Target, a C-type lysozyme inhibitor domain-containing protein from Polynucleobacter: MSTLLKSASMRTQGALVSLLLTLALWGCDAQAPKVEAIDSQSKTLSCSLNGSPIQIFITKGSLDASVLYEGKEIKVNLLEVKDFYQILMRFDPQIGQLKMNKMGNELTQVKAGNEQVATCVAELKKS

Starting design, a 65-residue minibinder: QSRLERNIIRIFRKAPKYAGDEEKERRFVKRLLELFPEIDEETLRRNAEKYSPEQAKNVIDFVLQ

Structure prediction before any mutation:
Amino acid sequence: MSTLLKSASMRTQGALVSLLLTLALWGCDAQAPKVEAIDSQSKTLSCSLNGSPIQIFITKGSLDASVLYEGKEIKVNLLEVKDFYQILMRFDPQIGQLKMNKMGNELTQVKAGNEQVATCVAELKKS
Amino acid sequence: QSRLERNIIRIFRKAPKYAGDEEKERRFVKRLLELFPEIDEETLRRNAEKYSPEQAKNVIDFVLQ
């Protein structure tokens, strides 16, 4: 009865398989990106609300803003909360409550118990 | 009392129109936290630093409406 003899210690081949893993040194990108405050630069946020254009005008260094919607410009205020800016305006049941995310690219409308999210495009205000 | 509450009161007191109105001050603290329960001390401090007296008044008016 012959026994199984495993003299094989497998030599690894392909030893030169790359050490492409020497990369890491540039992995200093691990630091989290910081979202700049919405008022870090003057800008116009162009979004959609109720199927119509809405623009929010932000002045650098100020949480006072104005909104242009359906031909009316309304002065509003921004209240920074942990995860968004509440846009403070007189209640209007056709508008509801408006929230802007910290990046300034998503407008959330809360109206009659429903939420709708619209994408906003930012245009930096040149003078 | 709490640091959170103190920062909310700091916002309230930036508005000269409501100076000394302790009843509105207490209501403002209560209502602000009811409307925005996730708001934190650092965020309130940033708001307070940037608010003008006029803006503080508008925030109070919104919250107490």
């Amino acid at each position: 009865m012959s026994t199984l003899l495993k003299s094989a210690s497998m030599r690894t081949q392909g030893a030169l398989v790359s050490l492409l893993l020497t990369l890491a040194l540039w992995g200093c990108d691990a630091q989290a990106p910081k979202v700049e405050a919405i008022d870090s630069q003057s800008k116009t946020l162009s979004c959609s609300l109720n199927g119509s254009p809405i623009q929010i005008f932000i002045t650098k260094g100020s949480l006072d803003a104005s909104v242009l919607y359906e031909g009316k410009e309304i002065k509003v205020n921004l209240l920074e909360v942990k995860d968004f800016y509440q846009i403070l305006m007189r209640f209007d049941p056709q508008i509801g409550q408006l929230k802007m995310n910290k990046m300034g690219n998503e407008l959330t409308q809360v109206k009659a118990g429903n939420e709708q999210v619209a994408t906003c495009v930012a245009e930096l205000k040149k003078s | 009392q709490s640091r959170l509450e103190r920062n909310i009161i700091r916002i309230f007191r930036k508005a000269p129109k409501y100076a000394g109105d302790e009843e509105k001050e207490r209501r403002f603290v209560k209502r602000l936290l009811e409307l925005f329960p996730e708001i934190d001390e650092e965020t309130l401090r940033r708001n307070a630093e940037k608010y003008s007296p006029e803006q503080a008044k508008n925030v109070i008016d919104f919250v107490l409406q």

The site centres on a target strand running from Asn77 to Val81. Leu79 and Val81, with nearby Leu63, Phe84 and Leu88, offer nonpolar surface, while Asp39, Asp64, Glu80, Lys82 and Lys102 supply charge. All structures and binding effects described here are computed, not measured. Each step makes one substitution in the current lead, the best design so far.

## Step 1: R46A

The binder's Arg46, in helix 3, forms a salt bridge with target Glu80. With R46A, would the binder hold the target more firmly?

No, the predicted hold is about as firm as before. Ala46 makes no lasting contact, so the salt bridge seems to add little net benefit. The starting design remains the current lead.

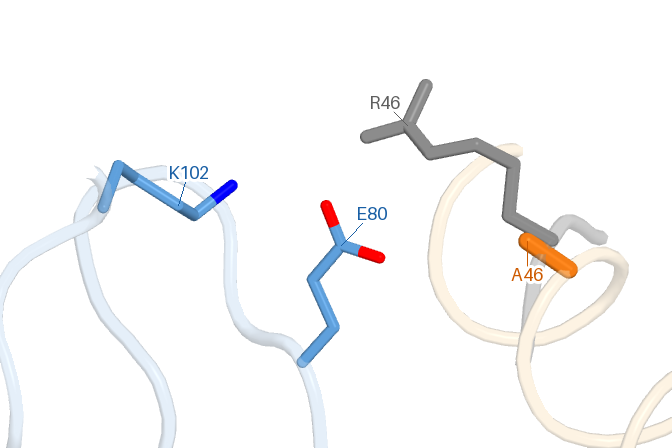
R46A, with the old side chain in gray, the new one in orange, and target Glu80 and Lys102 in blue. Dashes in these pictures mark polar contacts in a single prediction; some don't hold up in repeat predictions, and the text doesn't count them.

## Step 2: Q55S

In binder helix 4, Gln55 hydrogen-bonds to the backbone of target Leu63 and rests against Leu63, Asp64 and Asn77. Would you expect Q55S to destabilise the complex?

No, the complex is predicted to be more stable, and this variant becomes the current lead. Ser55 hydrogen-bonds to target Asp64 and Asn77, while binder Asn47 gains contact with target Leu63, and binder Lys50 with target Asp39. A shorter polar side chain may let the surfaces settle closer.

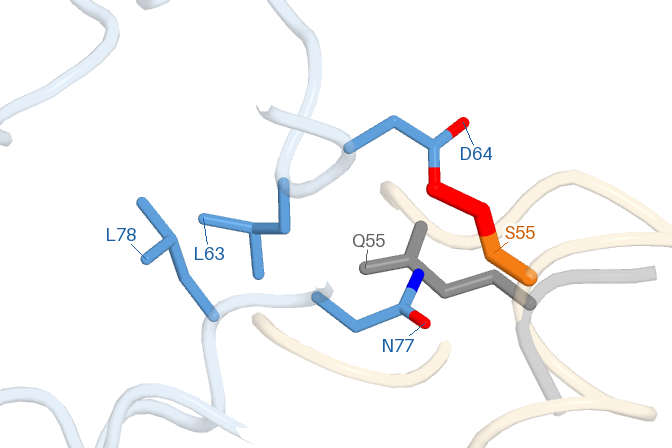
Q55S beside target Leu63, Asp64, Asn77 and Leu78.

## Step 3: V59N

Binder Val59, also in helix 4, lies against target Leu88. Will the target be bound less tightly after V59N?

No, modelled binding is about equally tight. Asn59 touches target Asn77 and Leu88, and hydrogen bonds appear between the backbones of binder Lys50 and target Leu63, and between binder Ser52 and target Asp64. These gains may only offset the cost of placing an amide beside a leucine. Val59 stays.

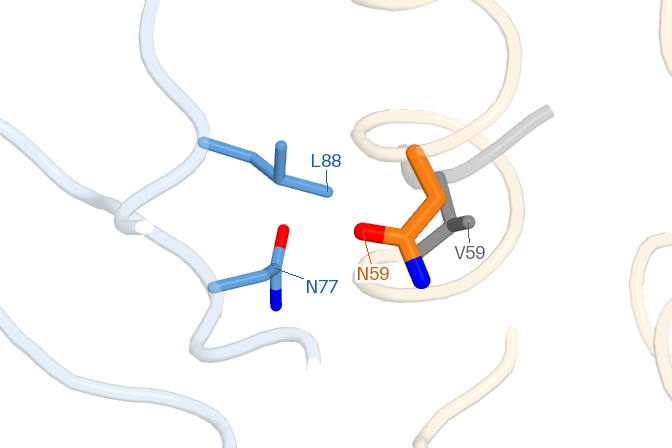
V59N with target Asn77 and Leu88.

## Step 4: T43R

Thr43, in binder helix 3, leans on target Glu80. Would T43R give a firmer hold?

No, the computed hold hardly changes, and the substitution is not kept. Arg43 reaches target Glu80, Val81 and Lys82 and hydrogen-bonds to the Val81 backbone. It also brings positive charge near target Lys102, which may cancel the benefit.

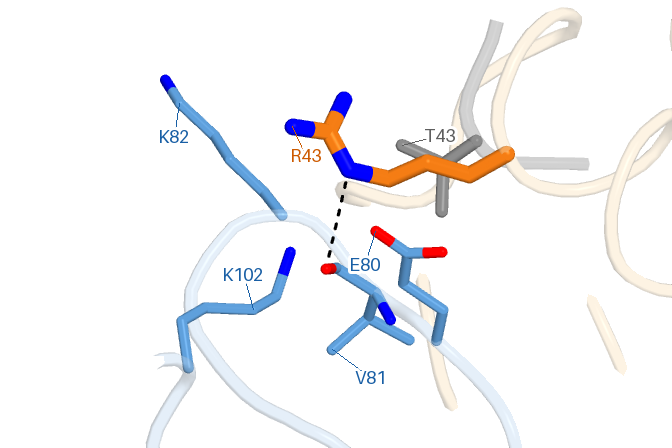
T43R among target Glu80, Val81, Lys82 and Lys102.

## Step 5: T43S

The current lead still has Thr43 against target Glu80. Should T43S, which removes a methyl group, destabilise the complex?

No, predicted stability rises greatly, and T43S joins Q55S in the current lead. Ser43 touches target Glu80 and Val81 and hydrogen-bonds to the Val81 backbone. Binder Asp40 and Phe62 also gain contacts, with target Lys82 and Met89 respectively. Serine plausibly succeeds by making the backbone bond without arginine's bulk or charge.

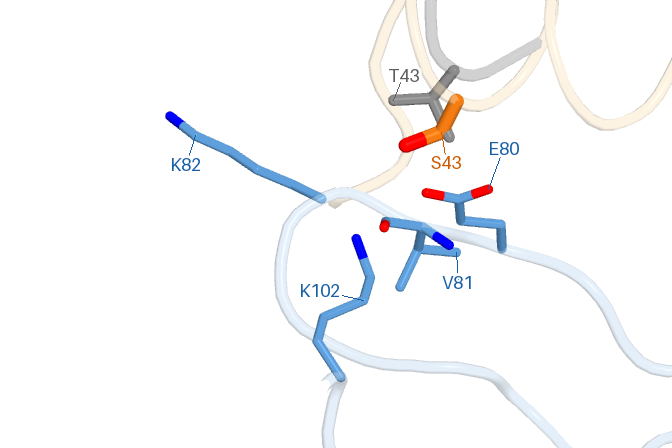
T43S among target Glu80, Val81, Lys82 and Lys102.

## Step 6: E38W

Glu38, in a binder loop, only grazes target Val81, Lys82 and Phe84. Will binding be less tight after E38W?

Yes, it is predicted to weaken, so Glu38 stays. Trp38 lies against target Phe84, and binder Asp40 gains a hydrogen bond to the backbone of target Lys82. These added contacts do not explain the loss.

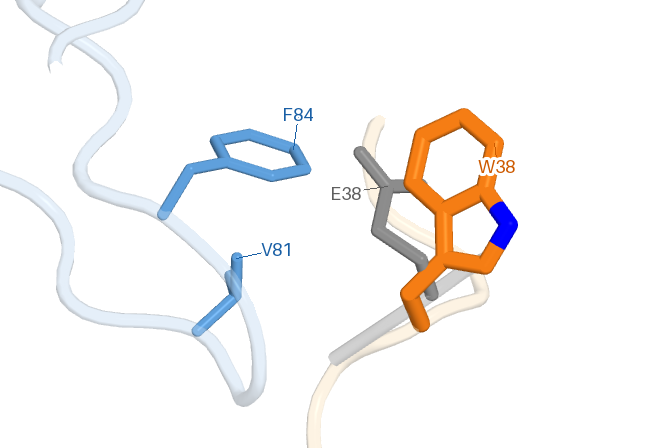
E38W near target Val81 and Phe84.

## Step 7: V59L

Binder Val59 now touches both Asn77 and Leu88 of the target. Would the binder grip more firmly with V59L?

No, the modelled grip is much the same, and valine is retained. Leu59 only brushes target Leu79 and Leu88, and binder Phe62 loses contact with target Met89. The extra carbon apparently brings no better fit.

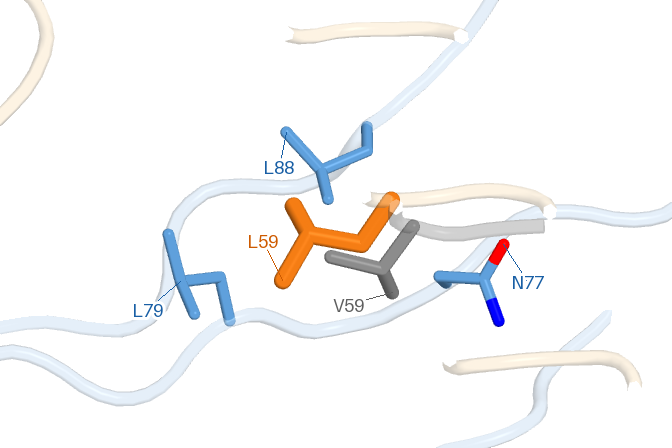
V59L with target Asn77, Leu79 and Leu88.

## Step 8: I39K

The binder's loop residue Ile39 nestles against target Leu79 and Val81. Would you expect I39K to make the complex less stable?

Yes, the predicted destabilisation is large, and Ile39 stays. Lys39 finds no steady partner on the target, probably because a charged side chain is a poor cover for this nonpolar patch.

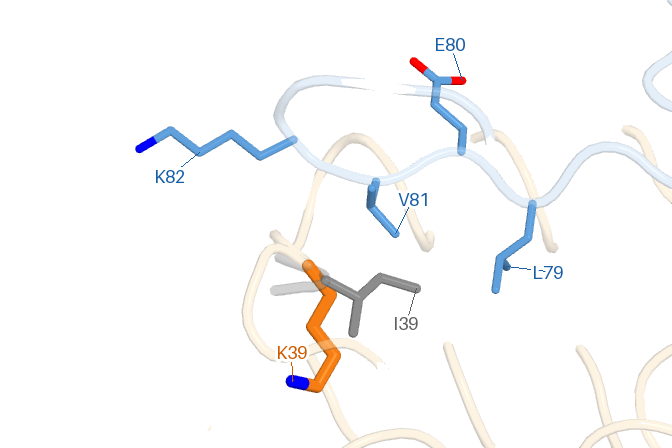
I39K alongside target Leu79, Glu80, Val81 and Lys82.

## Step 9: F36M

In the same binder loop, Phe36 covers target Leu79, Val81 and Gln86. Will F36M loosen binding?

No, computed binding is about as tight, and the current lead is unchanged. Met36 contacts target Leu79, Phe84 and Gln86, while binder Asp40 hydrogen-bonds to the backbone of target Lys82. A flexible nonpolar chain seems able to stand in for the ring.

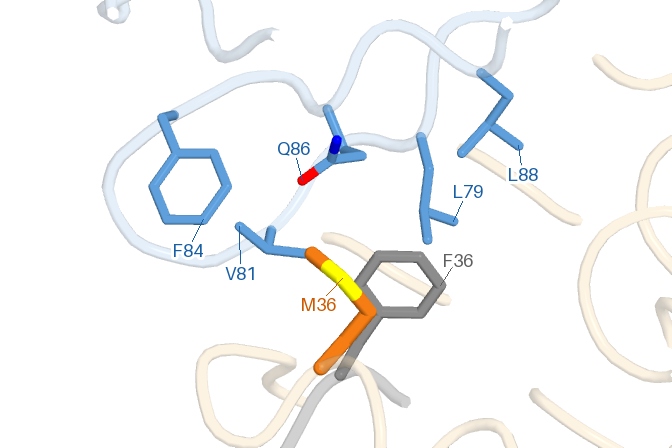
F36M with target Leu79, Val81, Phe84, Gln86 and Leu88.

## Step 10: Y51I

Tyr51, in the loop between binder helices 3 and 4, touches target Leu63 and hydrogen-bonds to the backbone of target Leu78. Would Y51I strengthen the hold?

No, the predicted hold is weaker, so Tyr51 stays. Ile51 keeps neither interaction, presumably for lack of reach and a hydroxyl. Binder Ser43 also loses its bond to target Val81, and binder Phe62 its contact with target Met89.

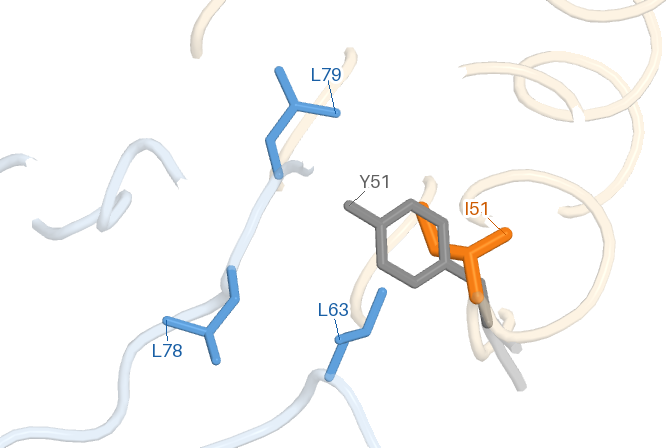
Y51I near target Leu63, Leu78 and Leu79.

## Step 11: N47R

Asn47, in binder helix 3, sits against target Glu80 and hydrogen-bonds to its backbone. Is N47R likely to destabilise the complex?

Yes, it fares far worse in the prediction and is dropped. The binder cannot be placed reliably on the target, so the new contacts are unknown. Arginine may be too long for a place where a short amide meets the backbone.

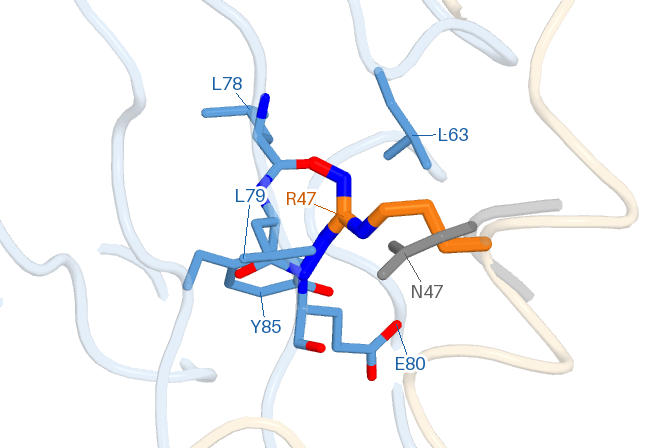
N47R with target Leu63, Leu78, Leu79, Glu80 and Tyr85.

## Step 12: L32K

Leu32, in binder helix 2, makes only glancing contact with target Leu79. Will the target be held less tightly after L32K?

Yes, far less tightly in the model, and Leu32 stays. Lys32 has no lasting target contact, and the binder shifts, losing the Ser43 bond to target Val81 and the packing of Phe36 and Val59 against target Gln86 and Asn77. Leucine may support the fold that positions these binder residues.

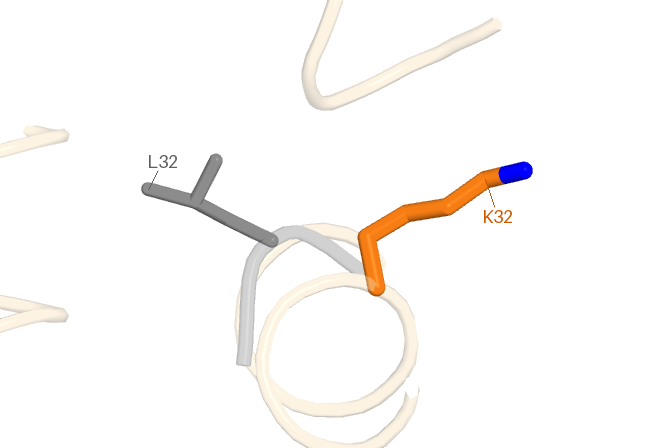
L32K, with the old binder laid onto the new pose and no target residue close enough to draw.

## Step 13: V59F

Binder Val59 rests against target Asn77 and Leu88. Would the aromatic ring of V59F secure a firmer hold?

No, the computed hold is far weaker, and the substitution is discarded. Phe59 contacts target Leu79 and Leu88. Despite some gains elsewhere, binder Ser43 loses its bond to target Val81 and binder Phe62 leaves target Met89, suggesting that the ring disturbs the wider fit.

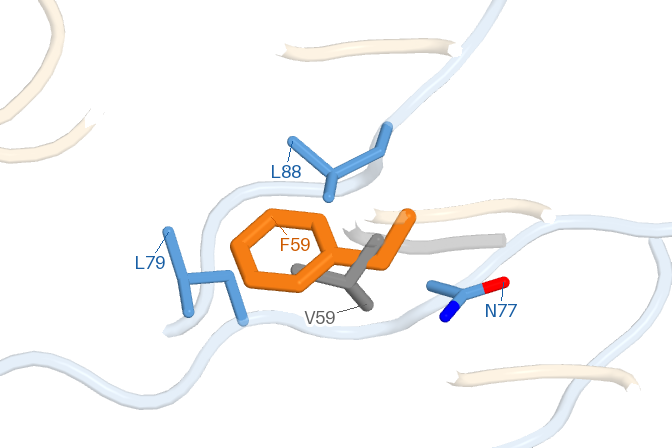
V59F with target Asn77, Leu79 and Leu88.

## Step 14: N47F

Binder Asn47 still contacts target Glu80 and bonds to its backbone. Would you expect a less stable complex with N47F?

Yes, predicted stability falls sharply, so Asn47 stays. Phe47 touches target Leu79, but its ring cannot make the backbone bond, and the bond from binder Ser43 to target Val81 goes too. Together with N47R, this suggests a need for a compact polar side chain.

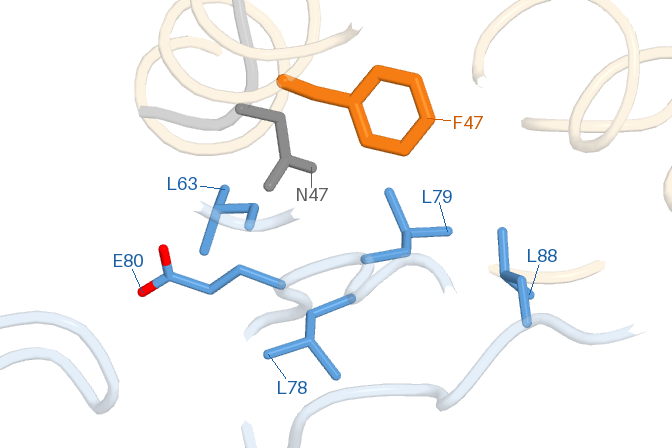
N47F among target Leu63, Leu78, Leu79, Glu80 and Leu88.

## Step 15: Y51F

Binder Tyr51 meets target Leu63 and hydrogen-bonds to the target's Leu78 backbone. Will Y51F, which removes only the hydroxyl, loosen binding?

Yes, modelled binding is much looser, and tyrosine is retained. Phe51 lies against target Leu63, Asn77 and Leu78, but the hydrogen bond is gone. Both replacements at this position lose that bond, which points to its importance, though the contacts do not explain why phenylalanine costs more than isoleucine.

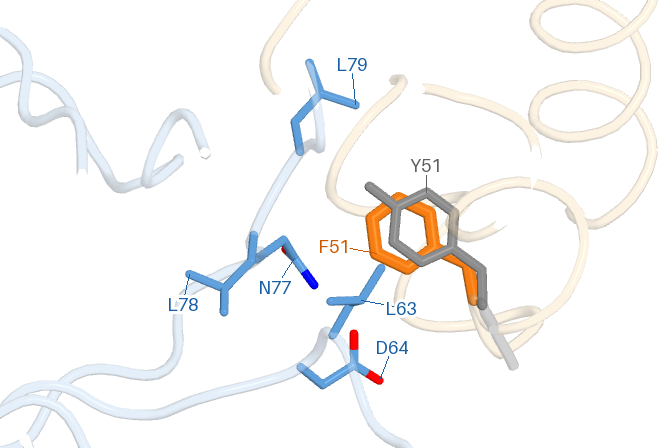
Y51F beside target Leu63, Asp64, Asn77, Leu78 and Leu79.

## Step 16: V59I

Binder Val59 has target Asn77 and Leu88 as its partners. Would V59I, one carbon larger, make the grip firmer?

No, the predicted grip is less firm, and Val59 stays. Ile59 touches the same target residues, so the contacts leave the decline unexplained.

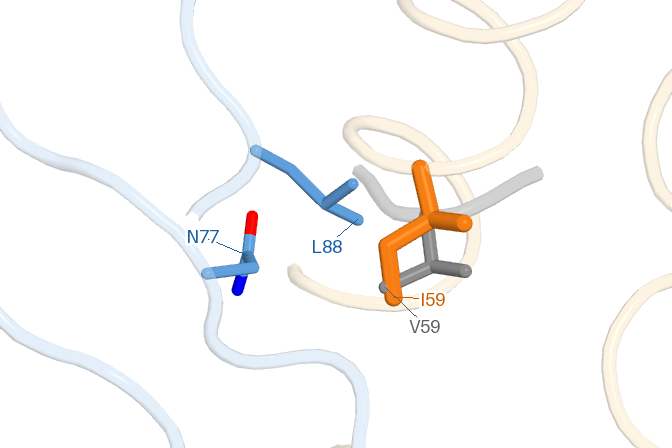
V59I with target Asn77 and Leu88.

## Step 17: L44M

Leu44, in binder helix 3, has no persistent contact with the target. Should L44M destabilise the complex?

No, the complex is predicted to be far more stable, and L44M enters the current lead. Met44 reaches target Leu79, although binder Ile39 loses contact with target Val81. The longer, unbranched chain probably covers nonpolar surface that leucine cannot reach.

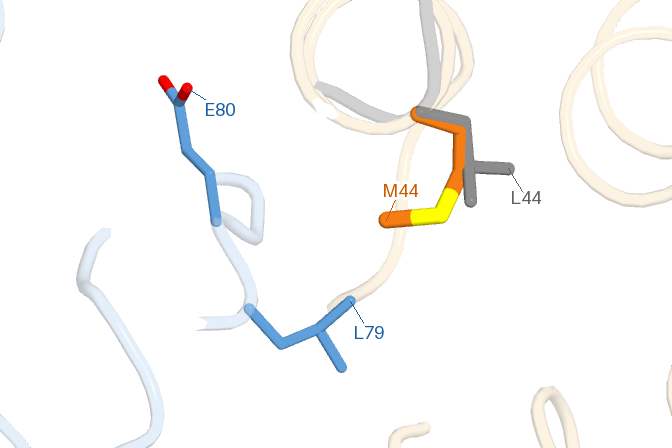
L44M near target Leu79 and Glu80.

## Step 18: F62I

Phe62, in binder helix 4, lies across target Leu88 and Met89. Will the target be bound less tightly after F62I?

No, computed binding is about equally tight, and the current lead keeps Phe62. Ile62 has the same partners, suggesting that nonpolar contact matters more here than aromaticity.

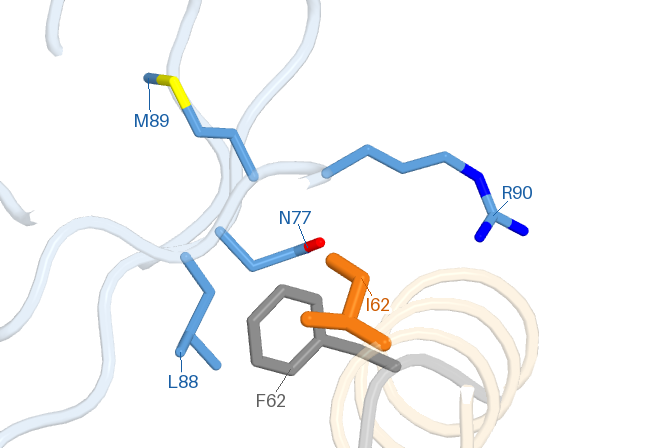
F62I with target Asn77, Leu88, Met89 and Arg90.

## The resulting design

The best design overall is Q55S+T43S+L44M, predicted to bind far better than the start.

Its sequence: QSRLERNIIRIFRKAPKYAGDEEKERRFVKRLLELFPEIDEESMRRNAEKYSPESAKNVIDFVLQ

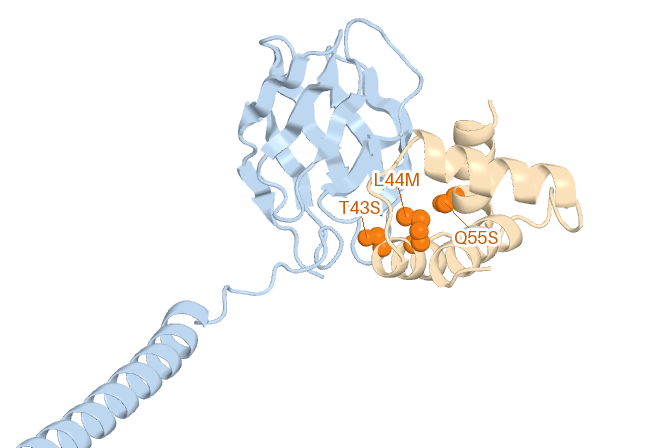
The final complex, with the target in pale blue, the binder in pale orange and the side chains that differ from the start as orange spheres.

The predictions favor a binder that hydrogen-bonds to the backbone of the target's strand: binder Tyr51 to target Leu78, Asn47 to Glu80, and Ser43 to Val81. That calls for a ring with a hydroxyl at position 51 and compact polar side chains at 43 and 47. Serine is also favored at binder position 55, facing target Asp64.

Around target Leu79, the predictions favor nonpolar binder residues: methionine at 44, phenylalanine or methionine at 36, and Ile39 and Leu32 in apparent support. Near target Leu88, binder position 62 accepts phenylalanine or isoleucine, and nothing tried at 59 improves on valine. The salt bridge from binder Arg46 appears dispensable, while that from binder Lys50 to target Asp39 is untested.

In the binder, the predictions argue against lysine at 32 or 39, tryptophan at 38, large side chains at 47, phenylalanine or isoleucine at 59, and giving up a hydrogen bond to the target's strand for extra nonpolar contact.